# Designing a minibinder against ribosomal protein bL21

The target is large ribosomal subunit protein bL21 from Polynucleobacter necessarius subsp. necessarius.

Target sequence: MYAVIKTGGKQYKVAAGEKLKIEQIPAEIGSEITLDQVLAVGESASLKLGDPLVNGAAVMATVVSQGRHDKVTIFKMRRRKHYQKHQGHRQNFTEILINTIKA

Starting binder: PSEAEIARLREILIQKLYIAMLLLDDDDGPEENAEEIIDDLYDAVDMVEAGDPAVYDKILALQEKVDPGNPVIAQIVRSMIRLAERIEEAQ

Folding the sequences together gives this model.
């Protein structure tokens, strides 16, 4: 089971037990947070798509770290014109561990 | 009043376009068709942001490219079509 969440204007595919870096939020390391902007919940070939949010859905996570992306330029290019639309961002991040997906 | 509703509907449409891209990028289909669909989805985002009225036809063309055996992406595209219709009706 996975969820698609929206936080900090960005969307992330998440599953329980996964760690990921998201747009920074002001939370203490070790605290538990609730991500309630759930856009979709999926399992195998089944999808529950929100309109725009999936009612009653939430993702609970623990803050693992706070940081800033390194200065290393990400050198991943697509040959299409839109590849530059999504590269070159150096942003502060919050690393979270996904505890539970409530669907 | 209709300007605010149209803006809201466009935001939701952009969200669905990004959900489809995210799920296609995560190896949800067998092959190269995913790359072509993802490119078309990016183009559709640009069209929605520009207020381009041809976005409805763009999304209909996407439906023709989606593998009927991929129920996840097909469901999202059908939702996009309904939303594009609502945007047209609100104008």
């Amino acid at each position: 089971m996975y969820a698609v969440i929206k936080t900090g204007g960005k969307q992330y595919k998440v599953a329980a037990g996964e760690k990921l870096k998201i747009e920074q939020i002001p939370a203490e390391i070790g605290s538990e947070i609730t991500l309630d902007q759930v856009l979709a919940v999926g399992e195998s070939a089944s999808l529950k798509l929100g309109d725009p949010l999936v009612n009653g859905a939430a993702v609970m996570a623990t803050v693992v770290s706070q940081g800033r992306h390194d200065k290393v330029t990400i050198f991943k290019m697509r040959r299409r014109k839109h590849y530059q639309k999504h590269q070159g961002h150096r942003q502060n991040f919050t690393e979270i561990l996904i505890n539970t997906i409530k669907a | 009043p209709s300007e605010a509703e149209i803006a809201r509907l466009r935001e939701i449409l952009i969200q669905k376009l990004y959900i489809a891209m995210l799920l296609l990028d995560d190896d949800d289909g067998p092959e190269e068709n995913a790359e072509e669909i993802i490119d078309d989805l990016y183009d559709a985002v640009d069209m929605v942001e520009a207020g381009d009225p041809a976005v409805y036809d763009k999304i209909l063309a996407l439906q023709e490219k989606v593998d009927p055996g991929n129920p996840v992406i097909a469901q999202i595209v059908r939702s996009m079509i309904r939303l594009a219709e609502r945007i047209e009706e609100a104008q």

Every structure and effect on binding described here is a computed prediction, not a measurement.

## Helix 2 and the middle of helix 1

For binding to the target, E35D is predicted to be neutral. Position 35 is on binder helix 2, and neither acid makes a lasting contact with the target. Elsewhere, the salt bridge from binder E11 to target K6 disappears at no apparent cost. The starting design remains the parent.

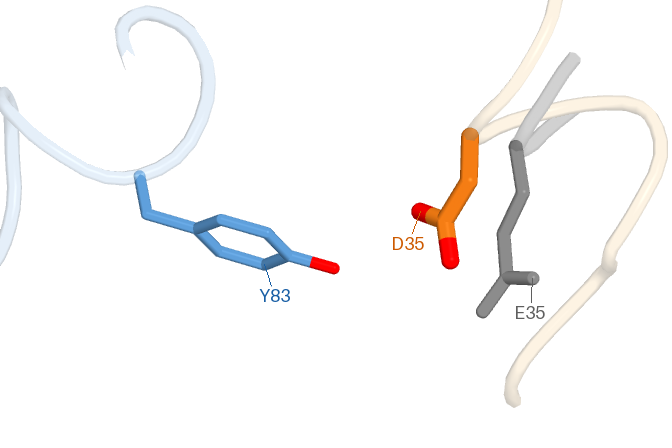
E35D near target Y83, with the old side chain gray, the new one orange and target residues blue. Each close-up shows one of several predicted models, with close polar atoms joined by dashes; the text follows the consensus of the predictions, so the two can differ.

Owing to I19T, on helix 1, the complex is predicted to strengthen. Isoleucine rests against target L39 and makes a backbone hydrogen bond with target Q11. Threonine keeps that bond, adds another to Q11 and sits against V4 instead. Binder I76 also reaches target L49, while the E11 salt bridge is lost. A small side chain with both a methyl and a hydroxyl plausibly suits this partly polar spot. This design becomes the parent.

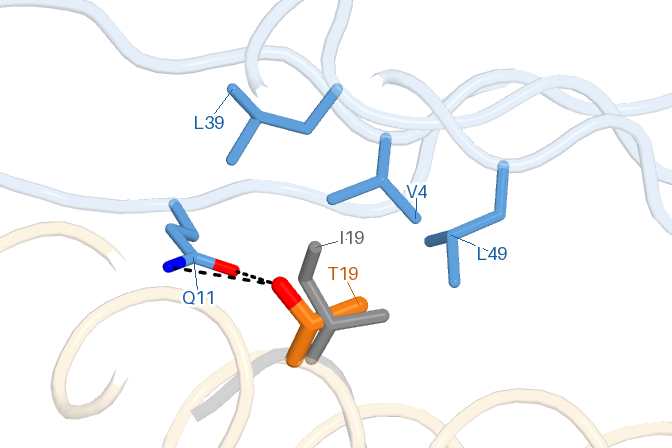
I19T with target V4, Q11, L39 and L49.

Were the binder to take on Q15M and L22F, the expected result would be a large loss of binding. In the parent, Q15 lies against target L39 and has a backbone hydrogen bond with Q11, while L22 nestles among V4, Q11, Y12 and K13 on the target's strands. The variant has no reliable modelled placement. Phenylalanine may be too bulky, but either mutation could be responsible, and both are dropped.

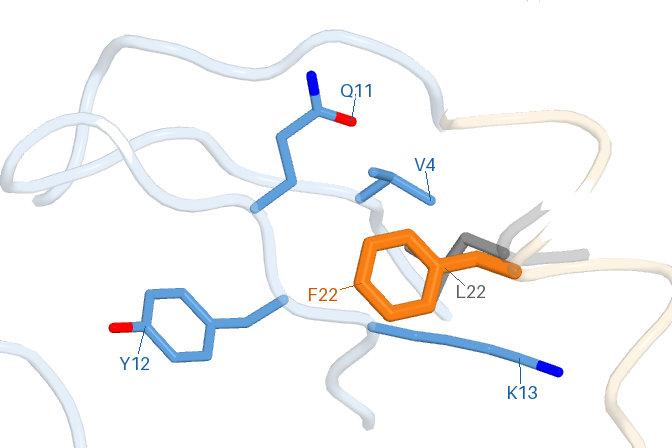
L22F with target V4, Q11, Y12 and K13.

If L22E is made, binding is likely to be far poorer. Again the binder cannot be placed with confidence, and this time a single mutation is responsible. Glutamate presumably cannot replace leucine's nonpolar contact with target V4 and its neighbours, and burying a charge is costly even with K13 nearby. The parent keeps L22.

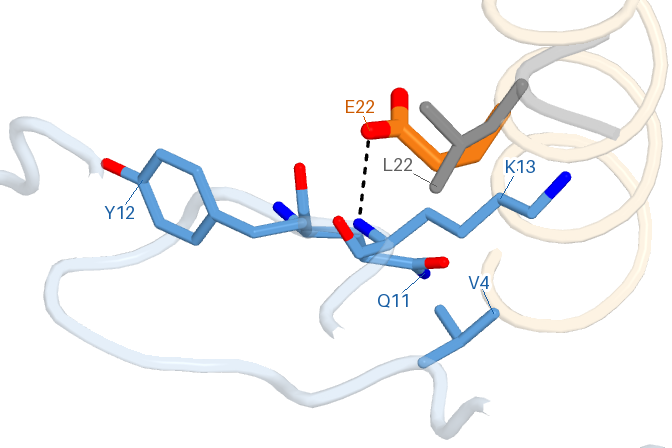
L22E with target V4, Q11, Y12 and K13.

## The polar rim

For binding, D39N on helix 2 is computed to be neutral. Binder D39 forms a salt bridge with target R80 in the starting design, but has no persistent partner in the current parent, so removing its charge probably sacrifices little. Asparagine only grazes target R79. Meanwhile, binder Q15 trades its contact with L39 for a hydrogen bond to K6. The parent is unchanged.

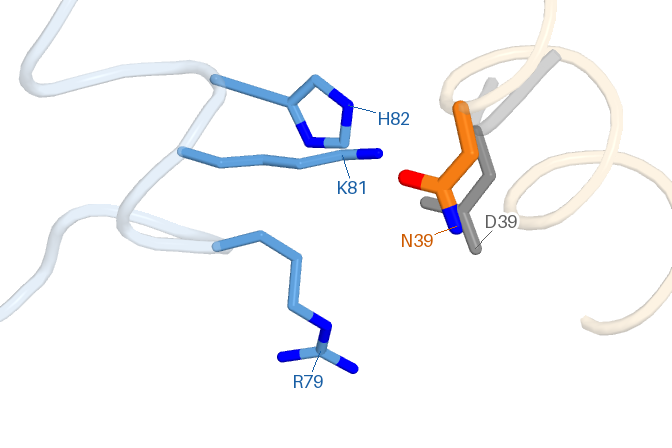
D39N with target R79, K81 and H82.

With D26E and P71V, the modelled complex holds about as well as before. On helix 1, glutamate preserves aspartate's contact and salt bridge with target K13. On helix 4, valine touches target A45 just as proline does. Each replacement does the old residue's job, and neither is adopted.

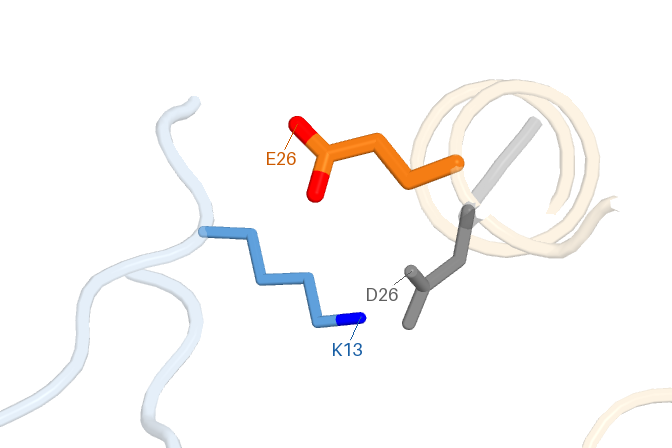
D26E with target K13.

Were the binder to take on Q15N and S79A, the predicted result would be an improvement in binding. The shorter amide at 15 gives up target L39, lies against K6 and hydrogen bonds to it, while keeping the backbone bond with Q11. Position 79, on helix 4, only brushes target L49 as either serine or alanine, though alanine generally favors a helix. The contacts point toward N15, but the two effects cannot be separated. Both mutations join I19T in the new parent.

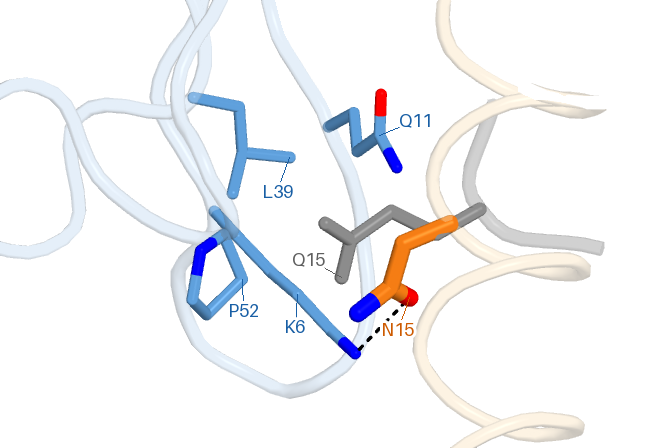
Q15N with target K6, Q11, L39 and P52.

If E11D is made, binding is likely to be comparable. In this parent, E11 on helix 1 makes only glancing contact with target K6, and the shorter aspartate makes none that persists. This fits the earlier signs that the salt bridge is dispensable. E11 stays.

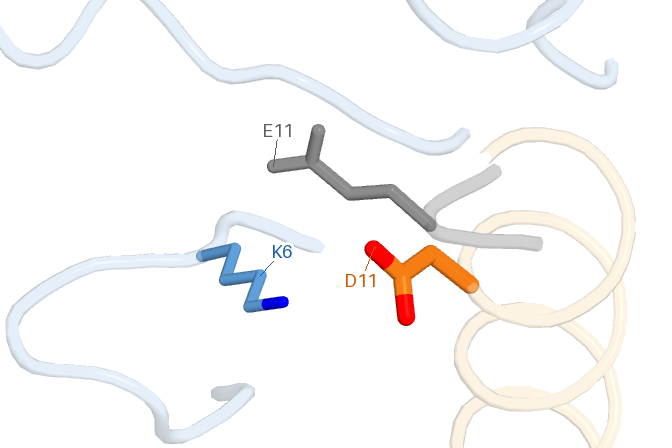
E11D with target K6.

For binding, the combination of K16Y and Y42E is predicted to be neutral. Tyrosine at 16 retains lysine's hydrogen bond to the backbone of target G50 and adds contact with L49. On helix 2, glutamate at 42 loses tyrosine's contacts with target H82 and Y83. Binder I12 and N15 also pick up target D51 and L39, respectively, while L23 loses V4. Gains may offset losses, or neither position may matter much. The parent stands.

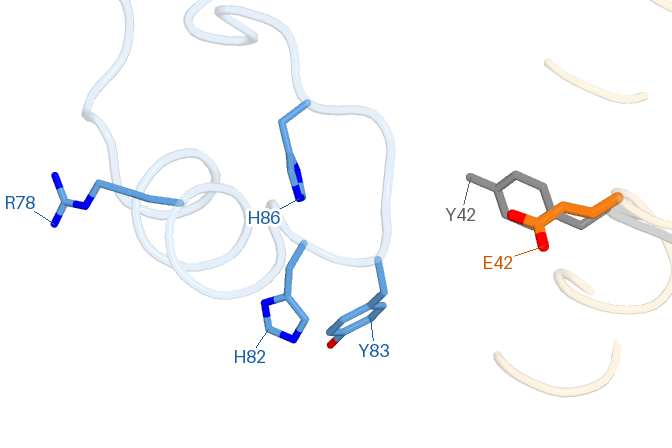
Y42E with target R78, H82, Y83 and H86.

## Helices 1 and 4 against the target's strands

Owing to L22Y and D39N, the complex is predicted to weaken sharply, and no dependable binding arrangement emerges. D39N alone is neutral in an earlier parent, so suspicion falls on tyrosine. Its ring and hydroxyl probably fit poorly where leucine meets target V4, Q11, Y12 and K13. Neither mutation is kept.

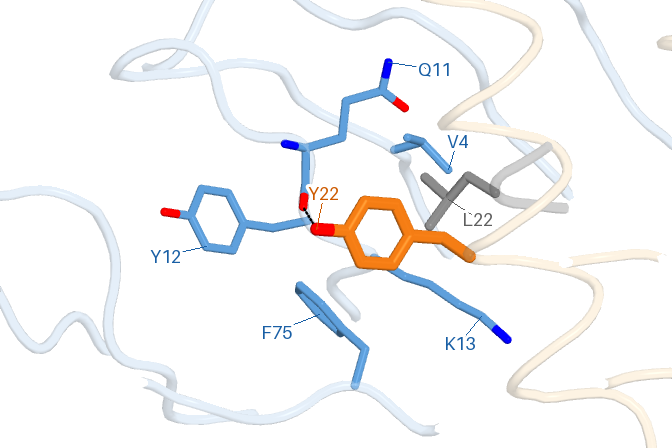
L22Y with target V4, Q11, Y12, K13 and F75.

Were the binder to take on I38L and I76W, a large loss of binding would be expected. Position 38, on helix 2, has no stable target contact with either residue. Tryptophan at 76 keeps isoleucine's contacts with target L47 and L49 and adds A40, but binder L22 loses V4, and L23 loses both V4 and K13. The large ring may lever helix 1 away, although an effect of I38L on the fold cannot be excluded. The parent is retained.

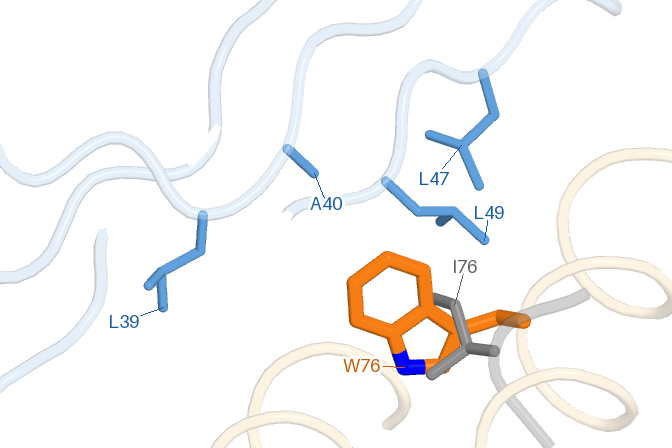
I76W with target L39, A40, L47 and L49.

If T19L is made, binding is likely to be much the same. Leucine keeps the V4 contact and the backbone bond with target Q11, loses threonine's additional hydrogen bond and reaches A40. Binder L23 slips off V4. The hydroxyl therefore seems replaceable, perhaps by extra nonpolar contact. Both threonine and leucine touch V4, which the original isoleucine does not, so that may be the more useful feature. T19 stays.

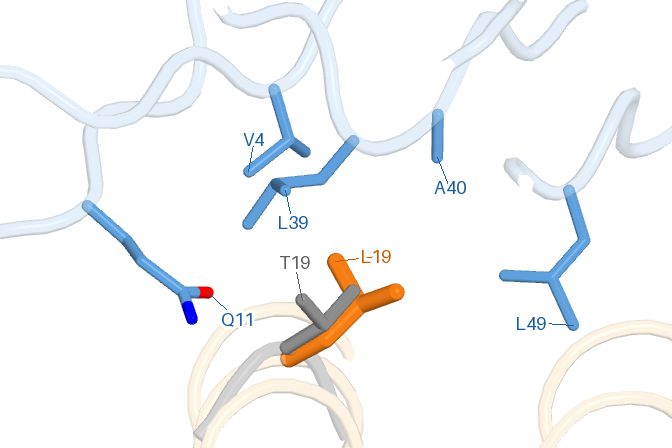
T19L with target V4, Q11, L39, A40 and L49.

For binding, L23Y together with Q75F is predicted to be strongly detrimental. In the parent, L23 on helix 1 fits against target Y2, V4 and K13, and Q75 on helix 4 lies along L47 and hydrogen bonds to its backbone. The variant finds no trustworthy position on the target. Tyrosine may crowd the site, and phenylalanine's side chain cannot make that hydrogen bond, but the blame cannot be divided. Both are discarded.

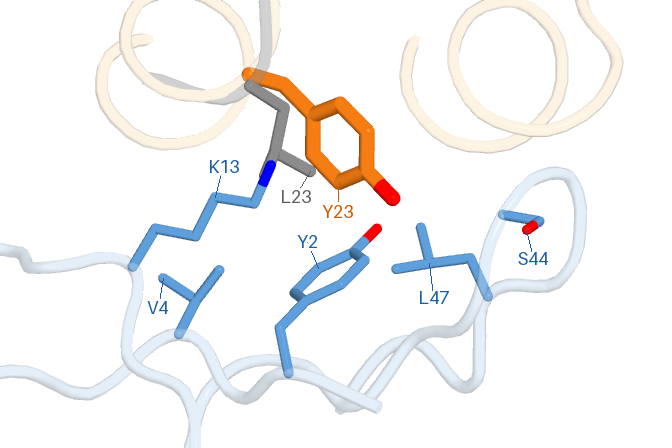
L23Y, with the variant laid onto the parent's pose, beside target Y2, V4, K13, S44 and L47.

With D26K, the complex is predicted to stay about as strong as before. Lysine still touches target K13, although the salt bridge is gone and like charges now sit together. Perhaps the flexible side chains can turn their charged tips toward water. Since glutamate is tolerated too, charge appears to matter little here. The parent keeps D26.

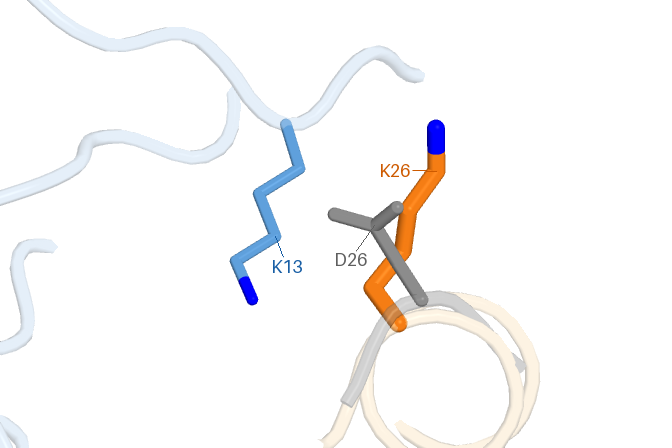
D26K with target K13.

Were the binder to take on L23I and Q75E, the modelled result would be a loss of binding. Isoleucine retains target Y2 and V4 but no longer reaches K13. Glutamate still lies against L47 but loses the bond to its backbone, plausibly because a carboxylate cannot donate a hydrogen bond as an amide can. Either loss could explain the decline, and the parent is unchanged.

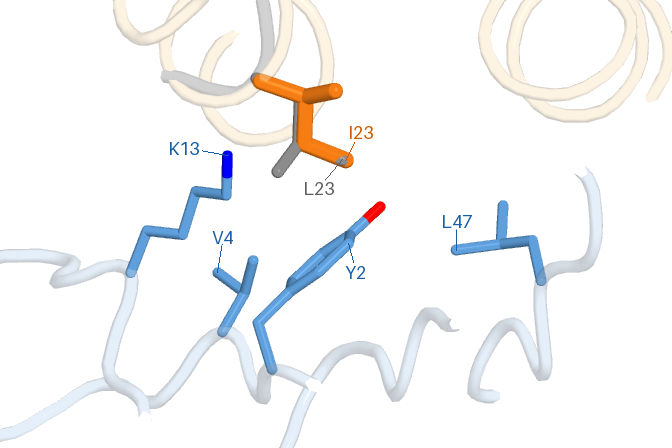
L23I with target Y2, V4, K13 and L47.

If N15Y and T19R are made, binding is likely to be much poorer. The parent's compact N15 and T19 form hydrogen bonds with target K6 and Q11, whereas the variant's placement is too uncertain to read contacts from. Both replacements are much larger, and arginine brings a positive charge toward V4 and the nearby K6. Crowding or repulsion could be at work, and neither mutation is adopted.

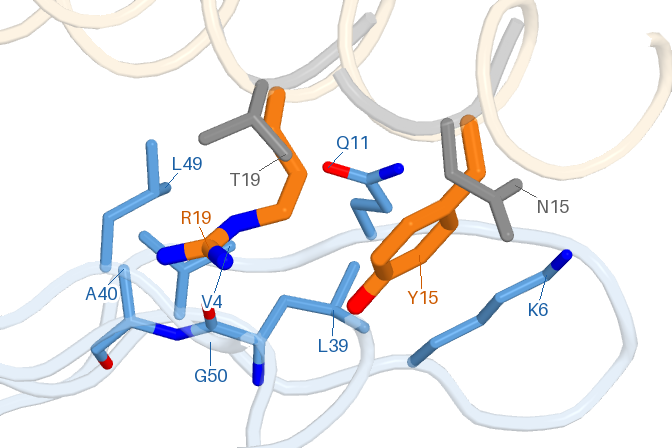
T19R and N15Y, with the variant laid onto the parent's pose, beside target V4, K6, Q11, L39 and L49.

For binding, L22F with Y42L is computed to be highly detrimental, leaving no credible docked arrangement. The mutations replace the leucine beside target V4 and Y12 and the tyrosine against H82 and Y83. An earlier design loses the Y42 contacts without a net penalty, while every design that replaces L22 fares badly. L22F is thus the likelier cause, though it is never tested alone. The parent stays.

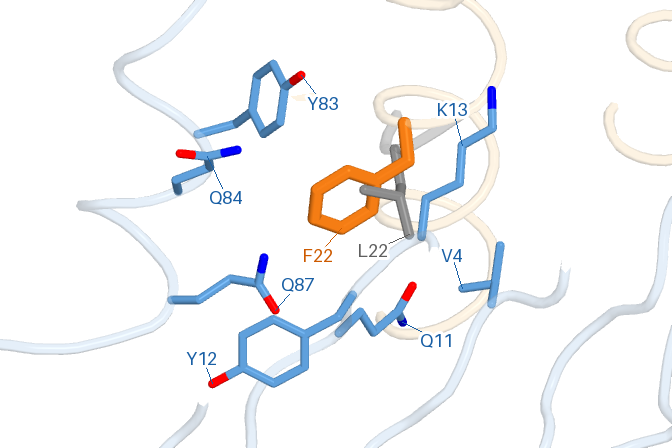
L22F with target V4, Q11, Y12, K13, Y83, Q84 and Q87.

Owing to I76N, the complex is predicted to weaken greatly. Isoleucine spans target L47 and L49, while asparagine touches only L49. A polar amide is probably a poor partner for these leucines, and together with the tryptophan design this suggests a need for a medium-sized nonpolar side chain. I76 is retained.

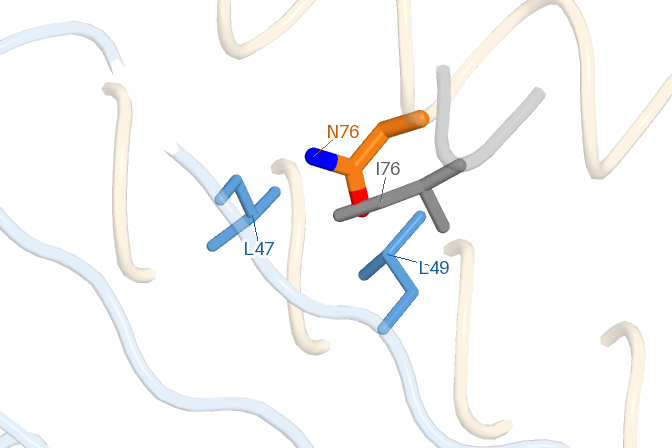
I76N with target L47 and L49.

## What bL21 wants from a binder

The best design carries Q15N, I19T and S79A. It is predicted to bind far better than the starting design, with a confidently modelled interface.

Final binder: PSEAEIARLREILINKLYTAMLLLDDDDGPEENAEEIIDDLYDAVDMVEAGDPAVYDKILALQEKVDPGNPVIAQIVRAMIRLAERIEEAQ

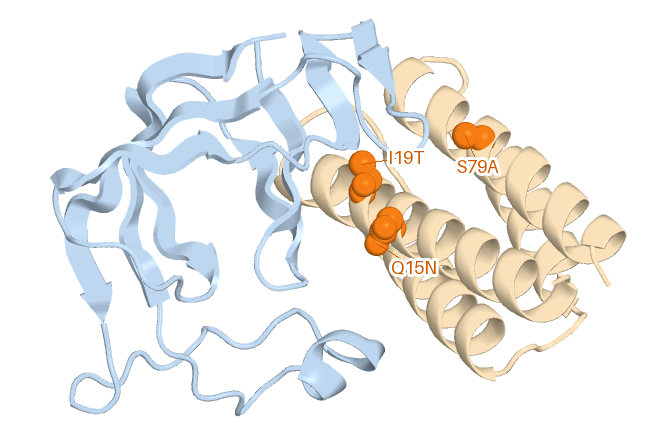
The final complex, with the target pale blue, the binder pale orange and the side chains that differ from the start as orange spheres.

The predictions favor medium-sized aliphatic side chains against the target's strands. The best-supported are binder L22, among target V4, Q11, Y12 and K13, and I76, across L47 and L49. L23 against Y2, V4 and K13, and Q75 with its bond to the L47 backbone, also look worth keeping, although they are only ever changed together.

Near target K6 and Q11, the favored design has a short amide at 15, introduced alongside alanine at 79. Position 19 does well with threonine or leucine in contact with V4. Around this centre, binder I12 meets target P52, K16 bonds to the G50 backbone, and P71 and V72 cover A45.

The rim appears more forgiving, with little predicted change from the mutations at 11, 26, 35 and 39, even when a salt bridge is removed. The predictions argue against a charge at 22 or a polar residue at 76. With less certainty, because these come in paired mutations, they also disfavor aromatic rings at 15, 22, 23, 75 and 76, and arginine at 19.